# Designing an antibody Fv against an Orbaceae phage integrase central domain-containing protein

Target sequence: MSTFKKVATDWFKVKSSKGLIEITLKGIWNSLELHIFPYIGNSSIFKIKAKDFTKVMEPLRANGKLETIKRLCQRINEIMFML

Starting Fv, with heavy (HC) and light (LC) chains each numbered sequentially: VH: QVQLQQSDAELVKPGASVKISCKASGYPIQYYEMHWAKQKPEQGLEWIGYIFLGKGDIKYNEKFKGKATLTADKSSSTAYMQLNSLTSEDSAVYFCKRSPYGHWGQGTTLTVSS VL: DIQMTQSPASLSVSVGETVTITCRASENIDIFLAWYQQKQGKSPQLLVYAASLLEDGVPSRFSGSGSGTQYSLKINSLQSEDFGSYYCQHSENYPYTFGGGTRLEIK

A model of the two together, with the target as the first chain:
Amino acid sequence: MSTFKKVATDWFKVKSSKGLIEITLKGIWNSLELHIFPYIGNSSIFKIKAKDFTKVMEPLRANGKLETIKRLCQRINEIMFML
Amino acid sequence: QVQLQQSDAELVKPGASVKISCKASGYPIQYYEMHWAKQKPEQGLEWIGYIFLGKGDIKYNEKFKGKATLTADKSSSTAYMQLNSLTSEDSAVYFCKRSPYGHWGQGTTLTVSS
Amino acid sequence: DIQMTQSPASLSVSVGETVTITCRASENIDIFLAWYQQKQGKSPQLLVYAASLLEDGVPSRFSGSGSGTQYSLKINSLQSEDFGSYYCQHSENYPYTFGGGTRLEIK
Repeated sequence: MSTFKKVATDWFKVKSSKGLIEITLKGIWNSLELHIFPYIGNSSIFKIKAKDFTKVMEPLRANGKLETIKRLCQRINEIMFML
Repeated sequence: QVQLQQSDAELVKPGASVKISCKASGYPIQYYEMHWAKQKPEQGLEWIGYIFLGKGDIKYNEKFKGKATLTADKSSSTAYMQLNSLTSEDSAVYFCKRSPYGHWGQGTTLTVSS
Repeated sequence: DIQMTQSPASLSVSVGETVTITCRASENIDIFLAWYQQKQGKSPQLLVYAASLLEDGVPSRFSGSGSGTQYSLKINSLQSEDFGSYYCQHSENYPYTFGGGTRLEIK
């Protein structure tokens, strides 16, 4: 079973092996653990839909963090395209 | 700054119940999982479960089902763990922790003594 | 349930030595492994998460490694403030079990 959390981990390992700057890599992983995994981490990646991200982004919308939402959406798209 | 403040130590008799509180400050509790752990000197740390108000989700370690009940109150920013039917095996230090970054409360010592 | 077997249970060493503590998982936990330090009378403090990522503010003499079922925490050039207990914990699937702990004592 391919959960979002498992695919995100594979994506993270690929990014780590390509020599990305450690601070950037930690920042990406921290964002996934803090904002994404609590809501969809254990969900089947084949069942995740756009509406599932409404709850994920709520804390960020409440604080006006539009750029952070944009970057997280980019990372989620990269992870979803790994399959 | 994230801070978790737990209720004071408890001394109780066997068969009683106790409710340990964990007051969160520096973040809104409805958006993050709150985990609980038990620590006995001889057995180390045990994961009890978590409560996540934002998803309406509560999960227990099977070992603690029926023993522990997790609740939380968004308006007071406080998570609670009730322990029922206490025995000497429940004597331990209990911690709350916000996932994922390991912000821990200071611990609450429970002593169950006849 | 995934069981975490931590070794050694205790270790007596001198300041300046290098120490390795291990955790073995009964099942694949990928990178979902954290290491905590706990000083006597205090709550645990995060050292390492995702098997190898160092928490901000943790000295670089600490490092984590491993994947699959075998994980290690290494402490180079021990300092006096490093003595205490160490625990691993996995977060692959519920329950999120801890290793049995390692007591690190001054020789």

None of these binders has been made or tested; all structures and binding effects are predictions.

## HC Glu33Arg

Q: Weaker or stronger: the binder with arginine in place of HC Glu33?

A: Neither, by prediction, so the starting design remains the current lead. Arginine rests against target Pro38, which glutamate only grazes, but neither closer contact nor reversed charge brings a clear benefit.

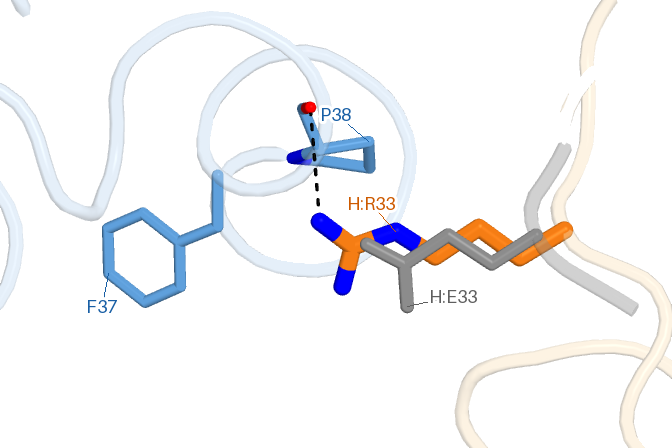
HC Glu33Arg near target Phe37 and Pro38, with the old side chain gray, the new one orange and the target's residues blue. Each close-up shows one of several predicted models, with close polar atoms joined by dashes; the text counts only contacts that most of the models share.

## HC Pro100Thr

Q: Does threonine in place of HC Pro100 improve binding?

A: No, predicted binding is far worse. Proline sits against target Glu33 and Leu34, while this candidate finds no reliable binding position. The rigid ring may hold its loop in shape.

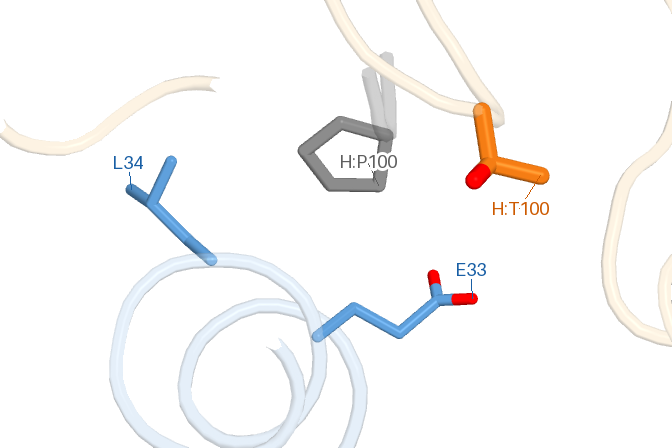
HC Pro100Thr, overlaid on the earlier pose, with target Glu33 and Leu34.

## HC Gly54Ala

Q: With alanine in place of HC Gly54, does the binder hold on as well as before?

A: Yes, and it is predicted to hold better, becoming the current lead. Both residues only brush target Tyr39 and Lys55, and LC Leu53 loses contact with target Phe12, so contacts don't explain the gain. Alanine may stiffen the loop.

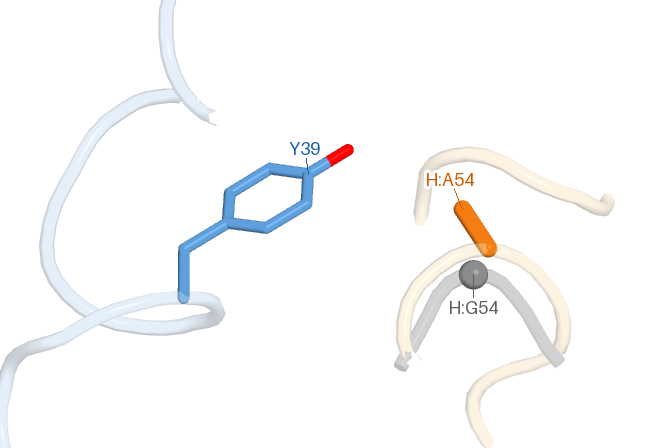
HC Gly54Ala beside target Tyr39.

## HC Tyr32Lys, LC Leu53Ile

Q: True or false: lysine in place of HC Tyr32, with isoleucine in place of LC Leu53, costs binding.

A: True, predicted binding drops. Lysine trades tyrosine's packing against target Leu34 for a hydrogen bond to its backbone, while isoleucine still meets target Lys26 and Trp29. Packing on target Glu33 and Thr9 also thins elsewhere, which may contribute.

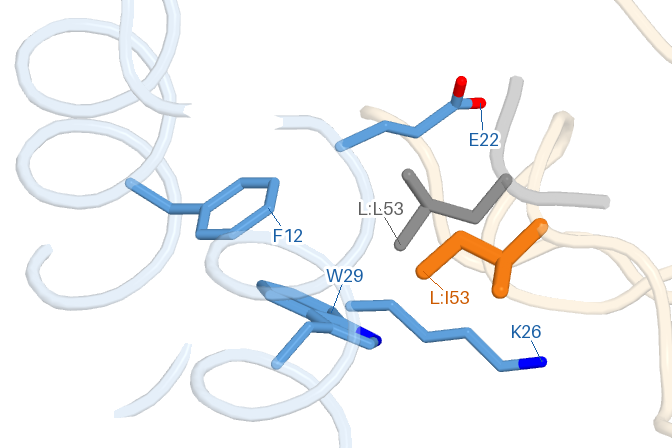
LC Leu53Ile with target Phe12, Glu22, Lys26 and Trp29.

## HC Tyr32Leu, LC Asp30Glu, LC Phe32Leu

Q: What happens to binding with leucine in place of both HC Tyr32 and LC Phe32, and glutamate in place of LC Asp30?

A: It likely falls sharply, and no convincing complex emerges. The original rings touch target Leu34, Trp29 and others, and the aspartate forms a salt bridge with target Lys13. Any of the mutations could be responsible.

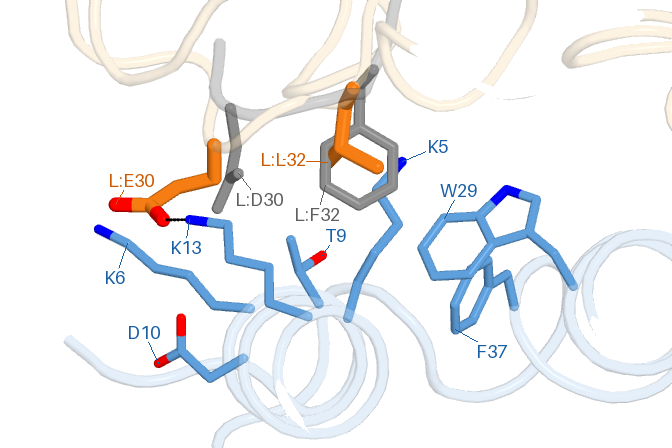
LC Phe32Leu and Asp30Glu with target residues including Lys5, Lys13 and Trp29.

## HC Phe52Gly, HC Ala54Tyr

Q: Could you tell me whether glycine in place of HC Phe52, with tyrosine in place of HC Ala54, improves affinity?

A: No, predicted affinity drops steeply, leaving the binder's placement uncertain. Glycine removes the ring covering target Pro38 and Tyr39, and the nearby tyrosine apparently cannot compensate.

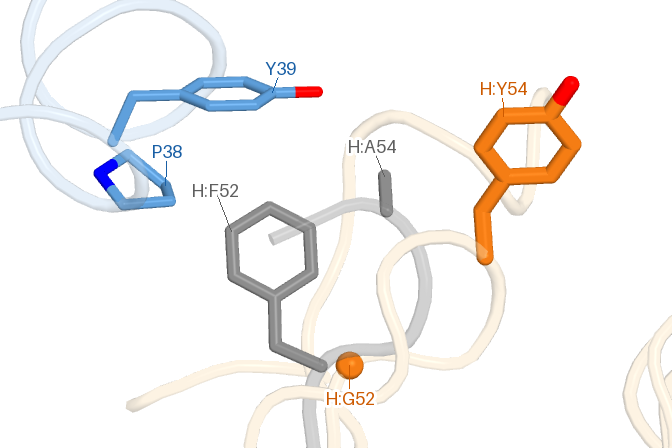
HC Phe52Gly and Ala54Tyr, overlaid on the earlier pose, with target Pro38 and Tyr39.

## HC Glu33Gln, LC Phe32Ile

Q: Weaker or stronger: glutamine in place of HC Glu33, with isoleucine in place of LC Phe32?

A: Stronger, by prediction, and both join the current lead. Glutamine keeps the contact with target Pro38 and donates a hydrogen bond to its backbone, which charged glutamate cannot do. Isoleucine retains target Lys5, Thr9 and Trp29 but loses Phe37. The new bond may help, though neither mutation is tried alone.

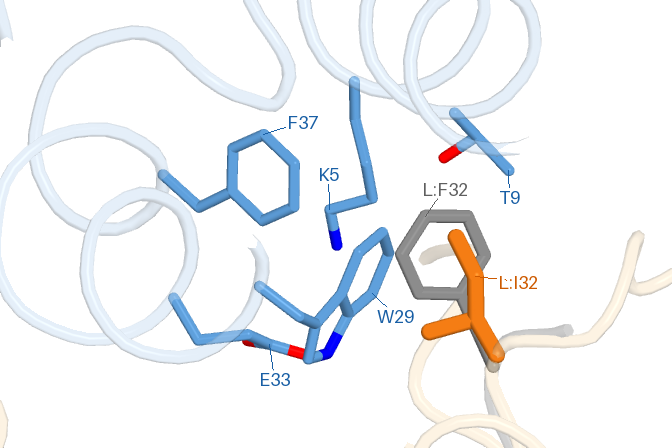
LC Phe32Ile with target Lys5, Thr9, Trp29, Glu33 and Phe37.

## LC Asp30Asn, LC Ser91Ala, LC Tyr96Asp

Q: Does binding improve with asparagine, alanine and aspartate in place of LC Asp30, Ser91 and Tyr96, respectively?

A: No, it is predicted to be much worse, with no dependable pose. The original residues supply the salt bridge to target Lys13 and hydrogen bonds to target Lys5, so disturbing these lysines' partners may be costly.

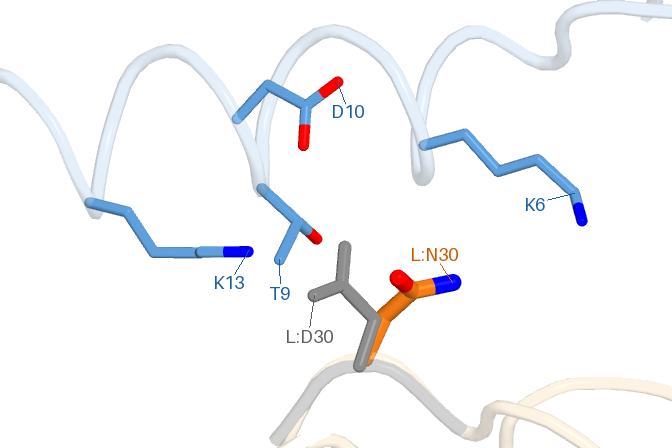
LC Asp30Asn, overlaid on the earlier pose, with target Lys6, Thr9, Asp10 and Lys13.

## HC Phe52Val, HC Lys55Ser, LC Ala50Ser

Q: Does the binder hold on as well with valine in place of HC Phe52 and serine in place of both HC Lys55 and LC Ala50?

A: No, its predicted hold is far weaker, and its position is unresolved. The replaced HC residues both touch target Tyr39, and the alanine meets target Trp29. These aromatic surfaces may lose nonpolar cover.

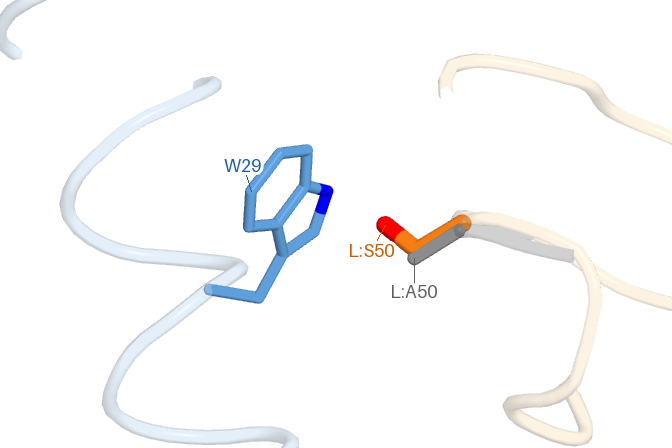
LC Ala50Ser, overlaid on the earlier pose, with target Trp29.

## HC Phe52Leu, LC Ile32Phe

Q: True or false: leucine in place of HC Phe52, with phenylalanine in place of LC Ile32, costs binding.

A: False; predicted binding is about the same, and the current lead stays. Leucine still covers target Pro38 and Tyr39, and phenylalanine matches isoleucine's contacts. Both sites seem to allow some choice among large hydrophobic residues.

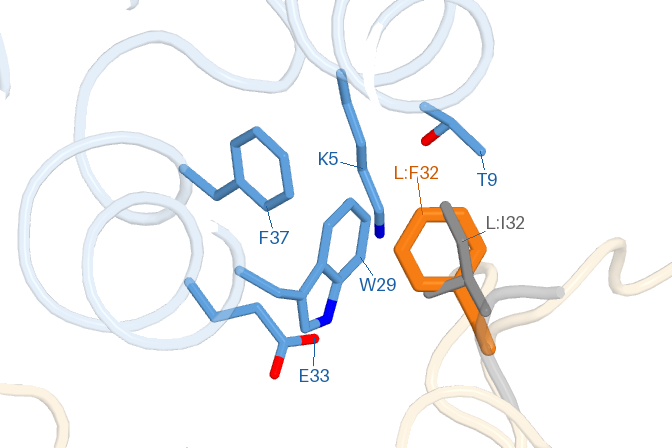
LC Ile32Phe with target Lys5, Thr9, Trp29, Glu33 and Phe37.

## LC Ser52Asn

Q: What happens to binding with asparagine in place of LC Ser52?

A: It likely stays put, so the mutation is not kept. Serine has no lasting contact, and asparagine only skims target Glu22.

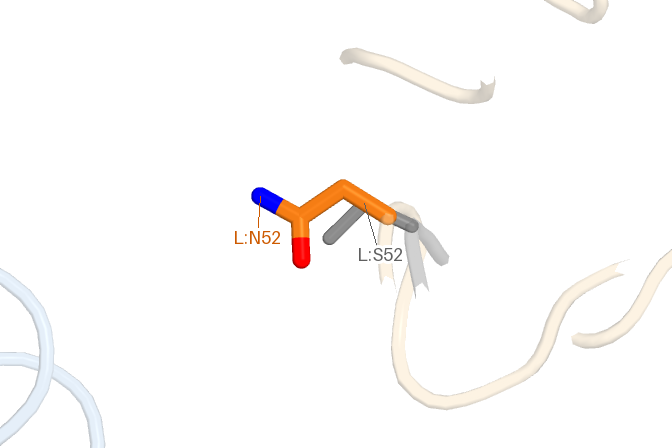
LC Ser52Asn, with no target residue close enough to draw.

## HC Tyr32Leu, LC Asp30His, LC Leu53Ile

Q: Could you say whether affinity improves with leucine in place of HC Tyr32, histidine in place of LC Asp30 and isoleucine in place of LC Leu53?

A: No, predicted affinity plunges, and no trustworthy pose remains. Histidine removes the negative charge facing target Lys13, while the other mutations may disturb packing on target Leu34 and Trp29. Their effects cannot be separated.

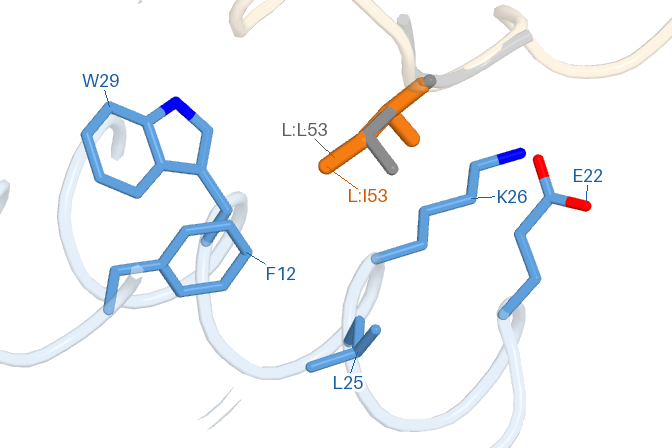
LC Leu53Ile with target Phe12, Glu22, Leu25, Lys26 and Trp29.

## HC Met34Leu

Q: Weaker or stronger: the binder with leucine in place of HC Met34?

A: Neither, by prediction. Neither side chain consistently reaches the target, and methionine stays.

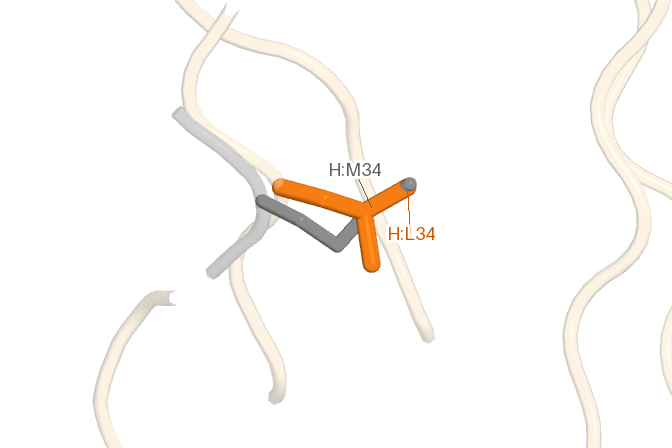
HC Met34Leu, with no target residue near enough to show.

## HC Lys55Ser, LC Ile32Val

Q: Does serine in place of HC Lys55, with valine in place of LC Ile32, improve binding?

A: No, predicted binding worsens. Serine loses lysine's packing on target Tyr39 and the hydrogen bond to its backbone. Valine loses target Lys5 and merely grazes Thr9 and Trp29. Both replacements look too short.

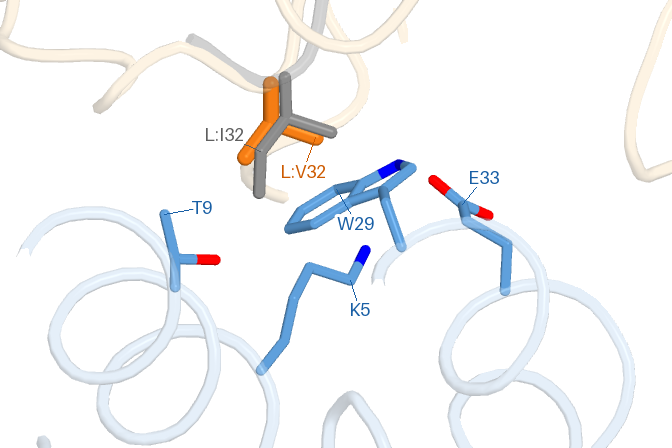
LC Ile32Val with target Lys5, Thr9, Trp29 and Glu33.

## HC Phe52Tyr, LC Asp30Gly, LC Tyr96Leu

Q: Does the binder hold on as well with tyrosine in place of HC Phe52, glycine in place of LC Asp30 and leucine in place of LC Tyr96?

A: No, it is expected to hold far less well, with no clear docking position. The LC mutations remove polar partners of target Lys13 and Lys5, a plausible cause, though the added hydroxyl near target Pro38 and Tyr39 could also matter.

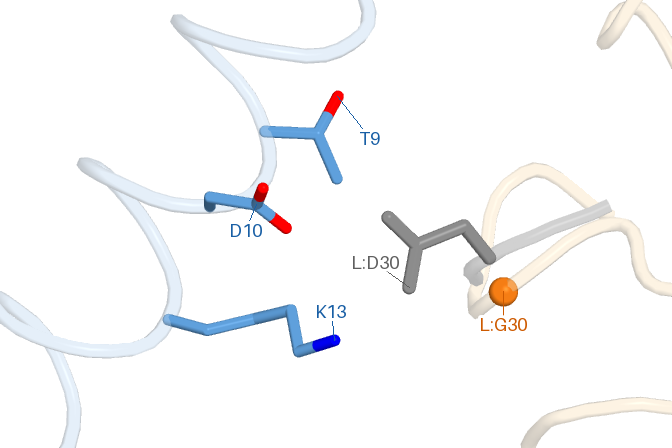
LC Asp30Gly, overlaid on the earlier pose, with target Thr9, Asp10 and Lys13.

## HC Pro28Leu, LC Tyr49Phe, LC Ser52Asn

Q: True or false: binding suffers with leucine in place of HC Pro28, phenylalanine in place of LC Tyr49 and asparagine in place of LC Ser52.

A: False; predicted binding improves, making this candidate the current lead. Phenylalanine, a framework residue, keeps tyrosine's packing on target Lys26, Trp29 and Asn30 but loses the hydrogen bond to Asn30. Leucine and asparagine newly brush target Asn63 and Glu22, respectively. Asparagine alone is neutral, suggesting a role for the other mutations, but the contacts offer no clear explanation.

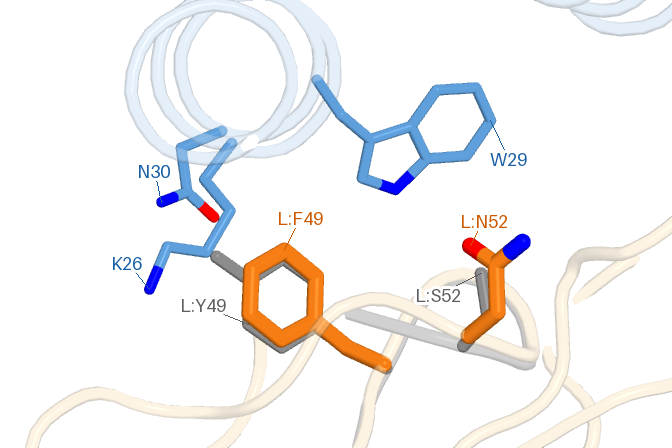
LC Tyr49Phe and Ser52Asn with target Lys26, Trp29 and Asn30.

## HC Phe52Leu, HC Ala54Leu, LC Ser91Tyr

Q: What happens to binding with leucine in place of both HC Phe52 and HC Ala54, and tyrosine in place of LC Ser91?

A: It likely goes far down. HC Leu52 keeps the old contacts, HC Leu54 gains packing on target Tyr39 and Pro59, and LC Tyr91 reaches target Glu33. However, HC Pro100 leaves that glutamate, and HC Tyr101 loses its hydrogen bonds to target Trp29 and Glu33. The added bulk may displace their loop.

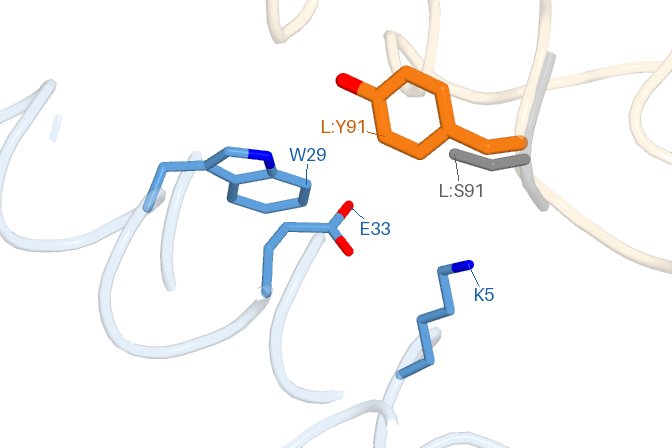
LC Ser91Tyr with target Lys5, Trp29 and Glu33.

## What this target wants

The best design carries HC Leu28, Gln33 and Ala54 with LC Ile32, Phe49 and Asn52. It is predicted to bind far better than the start, through a confidently modelled interface.

Final sequence: VH: QVQLQQSDAELVKPGASVKISCKASGYLIQYYQMHWAKQKPEQGLEWIGYIFLAKGDIKYNEKFKGKATLTADKSSSTAYMQLNSLTSEDSAVYFCKRSPYGHWGQGTTLTVSS VL: DIQMTQSPASLSVSVGETVTITCRASENIDIILAWYQQKQGKSPQLLVFAANLLEDGVPSRFSGSGSGTQYSLKINSLQSEDFGSYYCQHSENYPYTFGGGTRLEIK

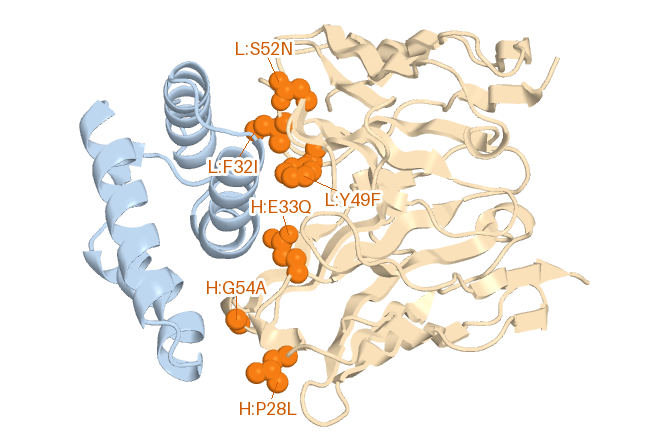
The final complex, with the target pale blue, the binder pale orange and mutated side chains as orange spheres.

The predictions favor hydrophobic cover for two target patches: LC Ile32, Phe49 and Ala50 around Trp29, and HC Phe52 over Pro38 and Tyr39. Beside the second patch, they favor neutral glutamine at HC 33, small alanine at HC 54 and long lysine at HC 55. Between the patches, they favor aromatic HC Tyr32 on target Leu34, with rigid HC Pro100 and hydrogen-bonding HC Tyr101 at target Glu33. Acidic LC Asp30 and Asp56 pair with target Lys13 and Lys26, while the backbone of LC Ser91 and Glu92 bonds to target Lys5.

The predictions argue against threonine at HC 100. On the evidence of combined mutations only, they also discourage replacing HC Tyr32, LC Asp30 or LC Tyr96, putting small residues at HC 52, HC 55 or LC 32, and crowding HC 54 or LC 91.